# Recognizing a loop and its charged surroundings on a nucleoside diphosphate kinase regulator

A surface that mixes backbone groups, an aromatic ring and charges of both signs poses a chemical problem: a binder must cover the nonpolar parts while replacing the water it strips from the polar ones. An antibody Fv faced such a site on the nucleoside diphosphate kinase regulator from Pirellulaceae. All structures and binding outcomes described here were computed, not measured.

Target sequence: MKSVATKYTVTTRDRTKITELLNDPQVCNHASADAQRLLRDRLQRAASVEASQVSGELVSMNSPFYLQDQTTGEVIKQWLCYPDAAGYSANDLSILSPLGAQVLGCRVGDEIVVDDANGRRRRFTVLRVLA

Starting Fv: VH: EVQLVESGGGLVQPGGSLRLSCAASGLTLSESVISWVRQAPGKGLEWVSVFGSGEYTKNADSVKGRFTISRDNSKNTLYLQMNSLRAEDTAVYYCARNSRYRGMAVWGQGTTVTVSS VL: DIQMTQSPSSLSASVGDRVTITCRASQSISNYLNWYQQKPGKAPKLLIYAASSLQSGVPSRFSGSGSGTDFTLTISSLQPEDFAIYYCQESYGYDAPWTFGPGTKVDIK

Predicted starting complex, target first:
Amino acid sequence: MKSVATKYTVTTRDRTKITELLNDPQVCNHASADAQRLLRDRLQRAASVEASQVSGELVSMNSPFYLQDQTTGEVIKQWLCYPDAAGYSANDLSILSPLGAQVLGCRVGDEIVVDDANGRRRRFTVLRVLA
Amino acid sequence: EVQLVESGGGLVQPGGSLRLSCAASGLTLSESVISWVRQAPGKGLEWVSVFGSGEYTKNADSVKGRFTISRDNSKNTLYLQMNSLRAEDTAVYYCARNSRYRGMAVWGQGTTVTVSS
Amino acid sequence: DIQMTQSPSSLSASVGDRVTITCRASQSISNYLNWYQQKPGKAPKLLIYAASSLQSGVPSRFSGSGSGTDFTLTISSLQPEDFAIYYCQESYGYDAPWTFGPGTKVDIK
């Protein structure tokens, strides 16, 4: 299976709240310009749906999901969350992180590409989204 | 508007149990970080427990092993199960929304717990 | 764990006075310091967040300053409704409980 023409989807509610977040100066002071730009770009490209139409395969705010690193095979559980709720555990993934901004609106099977702190390109596959 | 309402306080003997509730309206608890903060009569504010993002929880050392925080998303309600209560647990218990960047701007009005023989 | 102290523990002041309350953290907490006002029988009310940012609806006579370990709450001209207990609180850590200071009682002289 391939995902070359993957369409991103976000709920109307998530779009509204993330837009409010991006306009909050107190939050912006603690996030890099790159992370904010990545997230704005994701929102621009994503289609909107109502929360009642969300499938069990869509990564959305406050939903747990699993990623697999394509190089190491390591599987990690993540919780996509707003920045003021992030950092309480190692699995909290802020929407304003590079990985968080890239995973929003992806579906099971999608590939996510990010650069780590060392500039090394990391590739992940979305394995599973928990309801 | 945004509201947190505590309930479930009362009189209880040492060694007894109570369950406190924090019902939210105008905000979604599954998207929020909420703490229990207590205040003994004539004393200061003491953080007790937090329900963070996902399934993260943490209790203060003074209540560890005796108190359990939990959340029911379908009822938009947070709970604090208090077991093995002691006289020093006597306090007003508040729930409040945490924000690392903006402090605790939303508080309930509190519920009173009295632990007395 | 971060310990928070406040000075003074209590003070007496008259309407119109300038009041200064200090808060000290046992380690640097950057600007993650909040101030609360509490009146008898009421929940705490947020006054200042991020050391110096005024919460919406709070009168401009309240101001906060400092960063790192030493912080100050100032009431430029004390009003009758300002007699209360004032608490500082750190919100620095993600994985640690947020610690409140012991409080400063401001009484009428």
């Amino acid at each position: 299976m391939k995902s070359v023409a993957t369409k991103y989807t976000v709920t109307t509610r998530d779009r509204t709240k993330i837009t409010e977040l991006l306009n909050d100066p107190q939050v912006c002071n603690h996030a890099s310009a790159d992370a904010q730009r990545l997230l704005r770009d994701r929102l621009q490209r994503a289609a909107s749906v109502e929360a009642s139409q969300v499938s069990g395969e869509l990564v959305s705010m406050n939903s747990p999901f699993y990623l697999q690193d394509q190089t190491t095979g390591e599987v990690i559980k993540q919780w996509l969350c707003y920045p003021d709720a992030a950092g309480y555990s190692a699995n909290d993934l802020s929407i304003l992180s590079p990985l968080g901004a890239q995973v929003l609106g992806c579906r099971v099977g999608d590939e996510i590409v990010v650069d780590d702190a060392n500039g090394r390109r990391r590739r992940f596959t979305v394995l599973r989204v928990l309801a | 508007e945004v509201q947190l309402v505590e309930s479930g306080g009362g009189l209880v003997q040492p060694g007894g149990s109570l369950r406190l509730s924090c019902a939210a309206s105008g905000l979604t608890l599954s998207e929020s970080v909420i703490s229990w903060v207590r205040q003994a009569p004539g004393k200061g504010l003491e953080w007790v427990s937090v329900f963070g993002s996902g399934e993260y929880t943490k209790n203060a050392d003074s209540v560890k092993g005796r108190f359990t925080i939990s959340r029911d998303n379908s009822k938009n309600t947070l709970y604090l199960q208090m077991n093995s209560l002691r006289a020093e647990d006597t306090a007003v218990y508040y729930c409040a929304r945490n924000s690392r960047y903006r402090g605790m701007a939303v508080w309930g009005q509190g519920t009173t717990v009295t632990v007395s023989s | 764990d971060i310990q928070m102290t406040q000075s003074p523990s209590s003070l007496s002041a008259s309407v119109g006075d300038r009041v200064t309350i200090t808060c000290r953290a046992s380690q640097s907490i950057s600007n993650y310091l909040n101030w609360y006002q509490q009146k008898p029988g009421k929940a705490p009310k947020l006054l200042i967040y991020a050391a110096s940012s005024l919460q919406s609806g709070v009168p401009s006579r309240f101001s906060g300053s400092g960063s790192g370990t030493d912080f100050t709450l100032t009431i430029s001209s004390l009003q009758p409704e300002d007699f209360a207990i004032y608490y500082c609180q750190e919100s620095y850590g993600y994985d640690a409980p947020w610690t409140f200071g012991p409080g400063t009682k401001v009484d009428i002289k």

Numbering runs sequentially along each chain, and residues labelled heavy-chain or light-chain belong to the binder.

In the starting model, heavy-chain V33 and Y56 lay against target Y88, and light-chain Y94 covered target A86 and G87 in the same loop. Heavy-chain S99 hydrogen-bonded to target D84. Salt bridges joined heavy-chain E31 to target R13 and K17, and heavy-chain R102 to target D24.

## The loop around target Y88

Introducing heavy-chain S53G/R100K and light-chain W98E greatly raised the predicted affinity. Heavy-chain R100 had only grazed target D84, whereas the lysine lay against target G87 and Y88 and hydrogen-bonded to Y88 through its backbone. Heavy-chain S99 gained a similar bond, and another to the backbone of target D84. The glycine gave up the serine's bonds to target A85 and D92, while light-chain position 98 remained marginal. A better-seated CDR-H3 may explain the gain, though no edit was isolated. All three were carried forward.

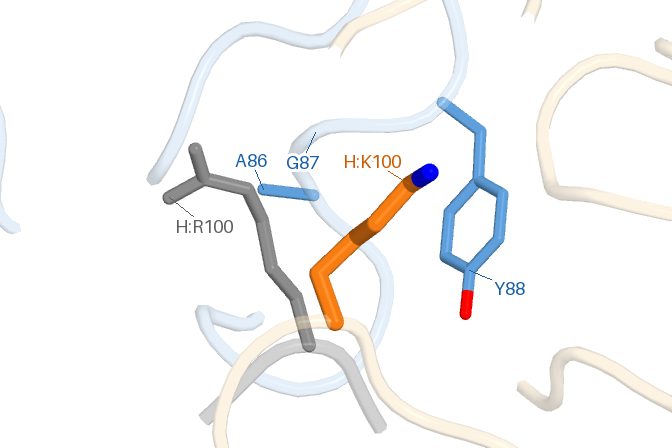
Heavy-chain R100K near target A86, G87 and Y88, with the old binder laid onto the new pose (old side chain gray, new orange, target residues blue). Here and below, any dashes link polar atoms that lie close in one sampled model; some don't hold up in repeat predictions, and the text doesn't count them.

It would seem that heavy-chain K100N with light-chain G93L/Y94L left predicted affinity far below that of the best design so far. The mutant could not be placed reliably on the target. Heavy-chain K100 and light-chain Y94 had both covered target G87 and Y88, and shorter side chains may have left that loop exposed.

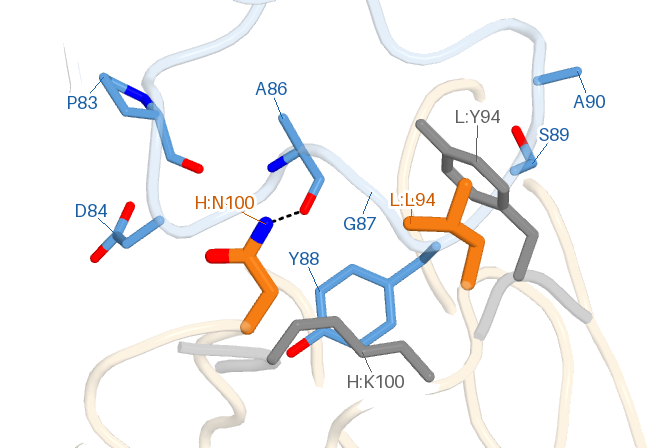
Heavy-chain K100N and light-chain Y94L, with target residues including G87, Y88 and S89.

The expected effect of heavy-chain Y56W/R102V on affinity was strongly detrimental. The tyrosine had rested on target Y88 and S89, while the arginine had only brushed target D84. Tryptophan may have been too bulky beside the loop, but no dependable model of the complex emerged to show it.

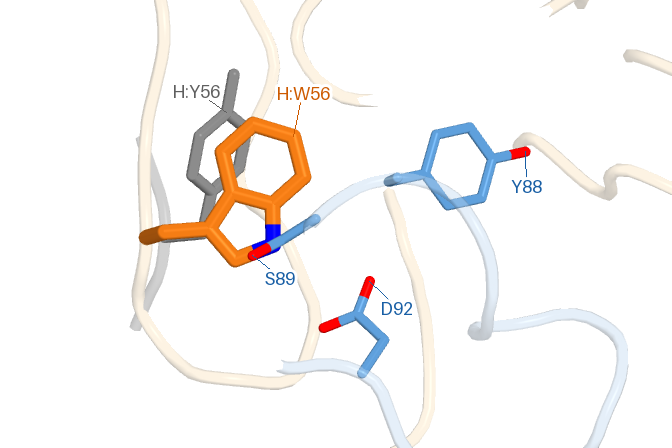
Heavy-chain Y56W beside target Y88, S89 and D92.

After heavy-chain Y56L/R102K, predicted affinity was much lower, and the binding geometry was uncertain. Because lysine preserved the arginine's charge, suspicion fell on the leucine, which lacked a flat ring to set against target Y88. A need for arginine itself could not be excluded.

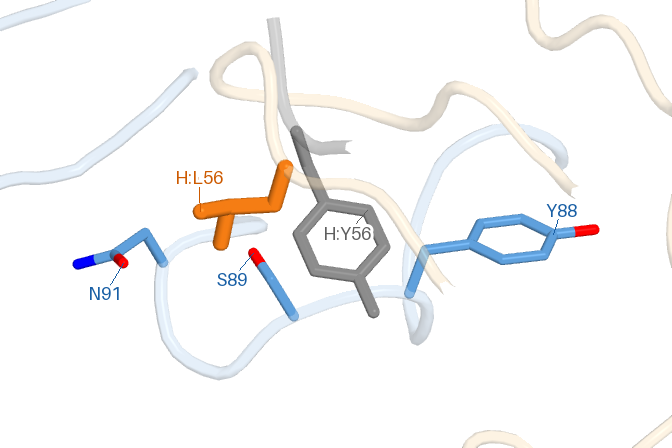
Heavy-chain Y56L beside target Y88, S89 and N91.

Introducing heavy-chain Y56I/N98P/R102H sharply lowered the computed affinity and left no trustworthy pose. The ring beside target Y88 was again removed. The asparagine had made little contact, but proline restricts the backbone and could have distorted the adjoining CDR-H3 residues that bonded to the target.

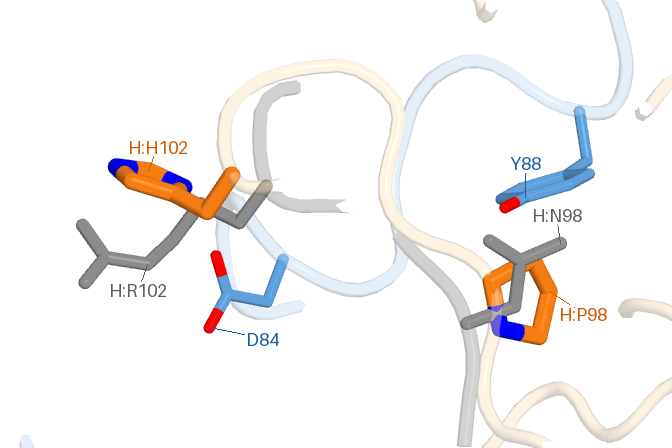
Heavy-chain N98P/R102H near target D84 and Y88, with the mutant laid onto the earlier design's pose.

Heavy-chain G54I/Y101E with light-chain E98W appeared to leave predicted affinity far lower. Heavy-chain Y101 had hydrogen-bonded to target H30, and the other two positions had skimmed target W79 and Y88. A new carboxylate near target D84, or bulk in place of glycine, might have been unfavorable, but the mutant's contacts could not be established.

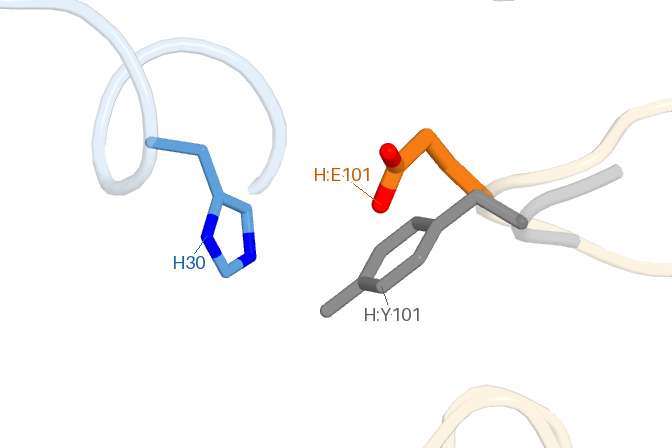
Heavy-chain Y101E with target H30.

For heavy-chain K100H with light-chain Y94A, the modelled effect on affinity was severely detrimental. Alanine removed the ring that had spanned target G87, Y88 and S89, and histidine lacked lysine's flexible reach. Although no reliable pose was found, lost coverage of the loop was again a plausible cause.

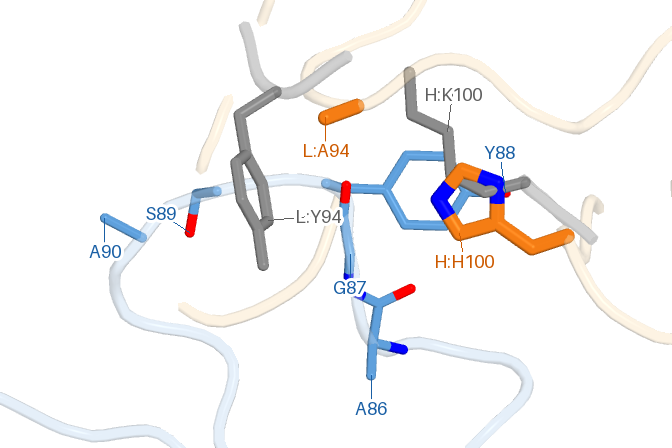
Heavy-chain K100H and light-chain Y94A along target A86 to A90.

## The flank at target R13, W79 and D92

After heavy-chain T28F and light-chain G93R, predicted affinity was lower. The phenylalanine reached target R13, where threonine had made no lasting contact, but the new arginine found no steady partner. The binder shifted, gaining contacts with target N62, W79 and A85 while losing some with D84, Y88 and S89. The flank apparently did not repay what was lost at the center.

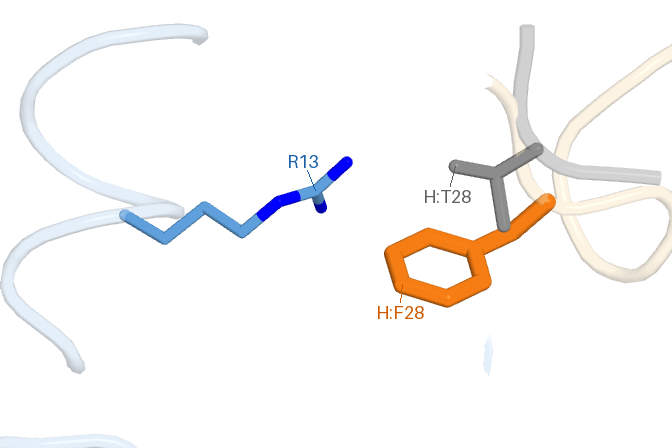
Heavy-chain T28F with target R13.

Introducing heavy-chain S30G/Y56R greatly reduced the expected affinity, and the binder's position became unclear. The serine had scarcely met target W79, so the likelier cause was the exchange of an aromatic ring for a flexible cation beside target Y88 and S89.

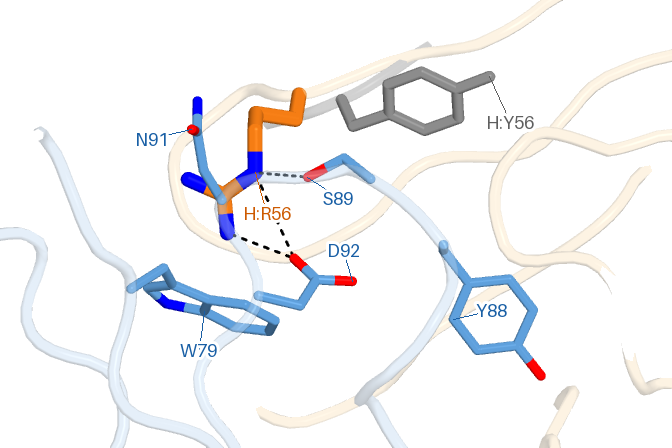
Heavy-chain Y56R among target W79, Y88, S89, N91 and D92.

It would seem that heavy-chain L29F/G53S left predicted affinity about where it was. Position 29 had no steady target contact before or after. The serine recovered its hydrogen bonds to target D92 and the A85 backbone, while heavy-chain S99 lost its bond to the target D84 backbone. This possibly even trade suggested that glycine was not essential to the first gain. Neither edit was kept.

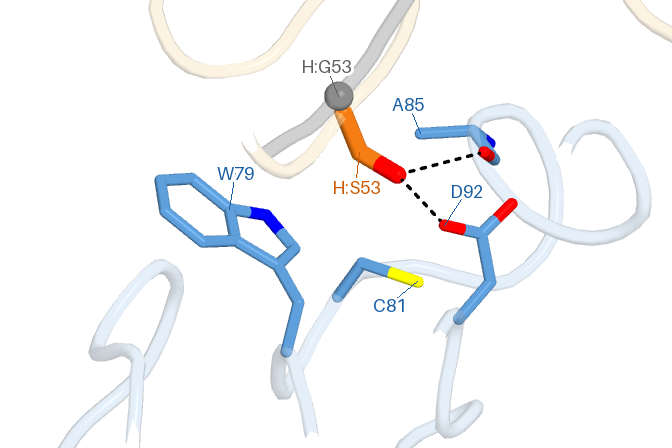
Heavy-chain G53S among target W79, C81, A85 and D92.

## The charged helices at target D84, R13 and K17

The predicted effect of heavy-chain N98T/S99V on affinity was strongly detrimental. Threonine gained packing against target Y88, and heavy-chain R97 formed a salt bridge with target D84. Valine still touched D84 but lost both of the serine's hydrogen bonds, to the D84 backbone and to Y88. Those directional bonds were probably worth more than the added contacts.

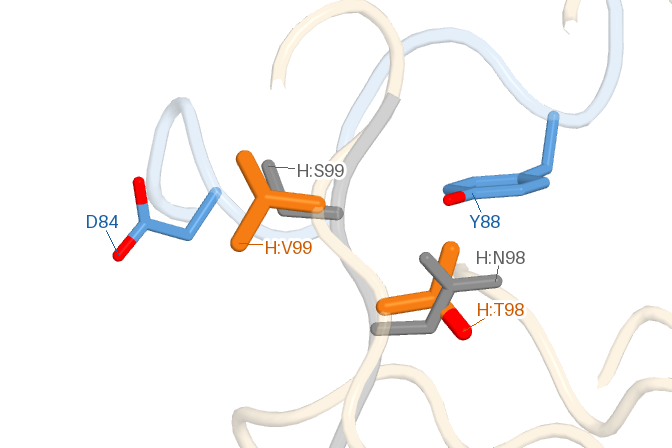
Heavy-chain N98T/S99V beside target D84 and Y88.

After heavy-chain E31S/Y56F and light-chain Y49W, computed affinity was far lower. Phenylalanine preserved the packing on target Y88 and S89, and tryptophan settled against target Q26 and H30. Serine, however, lost the salt bridges to target R13 and K17. That was the most visible cost, though the missing tyrosine hydroxyls may also have mattered.

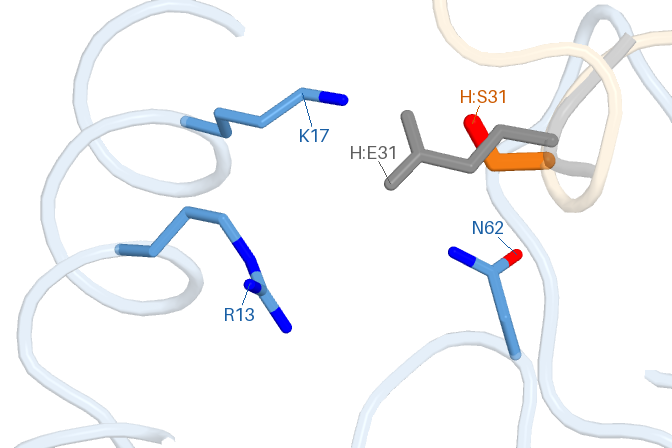
Heavy-chain E31S with target R13, K17 and N62.

Introducing heavy-chain V33L/Y56F/N98D cut the predicted affinity steeply, leaving no credible pose. Valine had fitted against target A85 and Y88, where leucine may have been too large. Aspartate also put a negative charge at a position close to target D84, which could have repelled it.

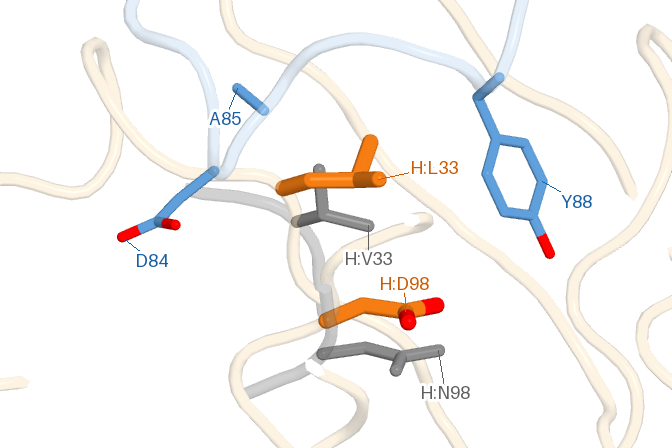
Heavy-chain V33L/N98D near target D84, A85 and Y88.

Heavy-chain E31Y/G54A seemed to leave the modelled affinity much lower. Tyrosine hydrogen-bonded to target R13 and lay against R13 and N62, while alanine added packing on target W79. Yet the glutamate's salt bridges were gone again, suggesting that neutral contacts were a poor substitute for charge pairing at this basic patch.

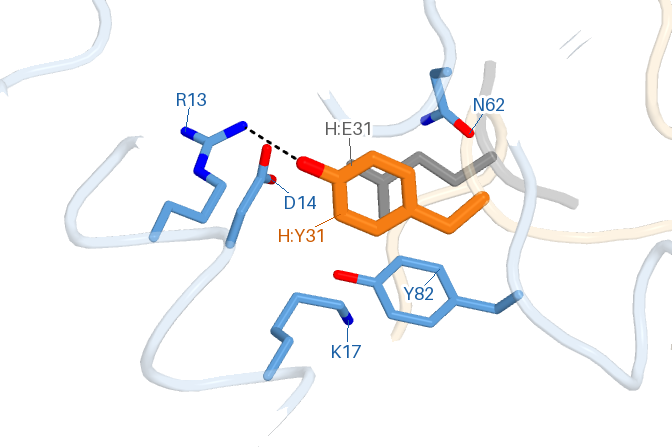
Heavy-chain E31Y among target R13, D14, K17, N62 and Y82.

For heavy-chain N98A/Y101I, the expected effect on affinity was beneficial. Isoleucine exchanged the tyrosine's hydrogen bond to target H30 for packing against target P83 and D84, and heavy-chain R102 also closed onto D84. Alanine, like asparagine, made only glancing contact. An aliphatic side chain plausibly suited the nonpolar proline ring, although alanine may have helped the loop settle. Both edits entered the best design so far.

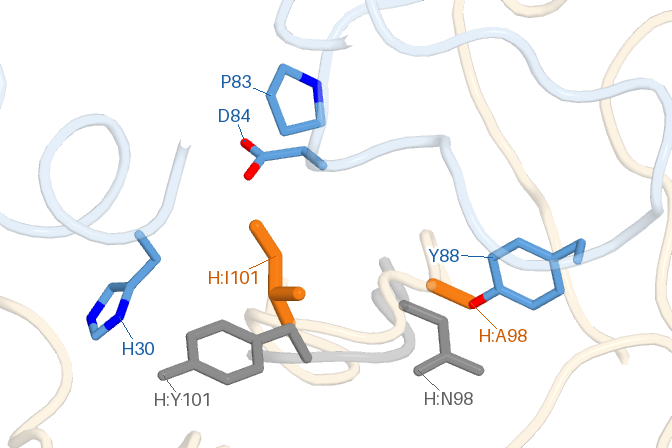
Heavy-chain N98A/Y101I with target H30, P83, D84 and Y88.

After heavy-chain E31D/S99D/R102Q, predicted affinity was far below that of this updated design, and no pose could be trusted. Glutamine removed the charge that by then paired with target D24 and D84. One aspartate replaced the serine bonded to target D84, risking repulsion, and the other may have been too short to reach target R13.

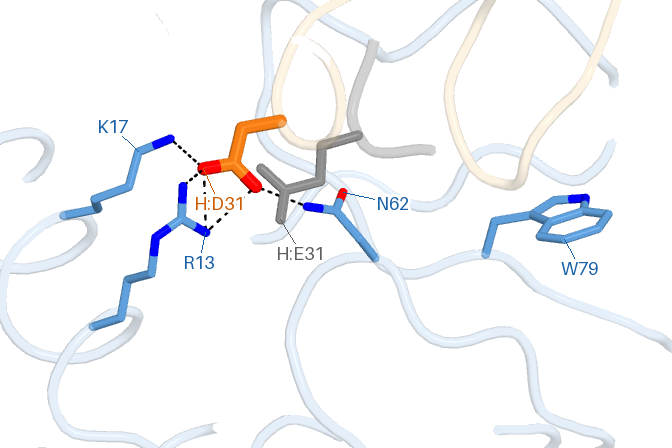
Heavy-chain E31D with target R13, K17, N62 and W79.

## The interface as a whole

The best design overall carried heavy-chain S53G/N98A/R100K/Y101I and light-chain W98E. It was predicted to bind far better than the starting Fv, with a confidently modelled interface.

Final Fv: VH: EVQLVESGGGLVQPGGSLRLSCAASGLTLSESVISWVRQAPGKGLEWVSVFGGGEYTKNADSVKGRFTISRDNSKNTLYLQMNSLRAEDTAVYYCARASKIRGMAVWGQGTTVTVSS VL: DIQMTQSPSSLSASVGDRVTITCRASQSISNYLNWYQQKPGKAPKLLIYAASSLQSGVPSRFSGSGSGTDFTLTISSLQPEDFAIYYCQESYGYDAPETFGPGTKVDIK

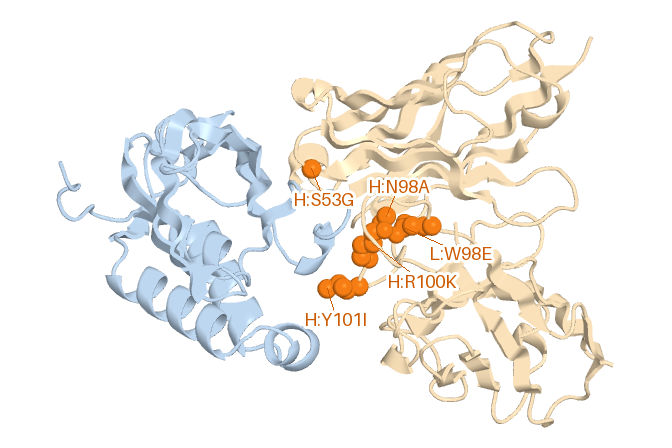
The final complex, with the target pale blue, the binder pale orange and side chains that differ from the start as orange spheres.

The predictions favored a binder that surrounded target Y88. Heavy-chain V33, V50, Y56 and K100 and light-chain Y94 and E98 packed around it, while the backbones of heavy-chain S99 and K100 and light-chain D95 supplied hydrogen bonds. The preferred combination had tyrosines at heavy-chain 56 and light-chain 94. Along heavy-chain 98 to 101, it had a small neutral residue, a serine, a long flexible lysine and an aliphatic side chain against target P83. Complementary charges completed the site, with heavy-chain E31 facing target R13 and heavy-chain R102 facing target D24 and D84.

Because edits always came in groups, preferences at single positions remained inferences. Taken together, the predictions argued against replacing those tyrosines, neutralizing either charged partner, placing acids near target D84, or trading the central hydrogen bonds for extra packing.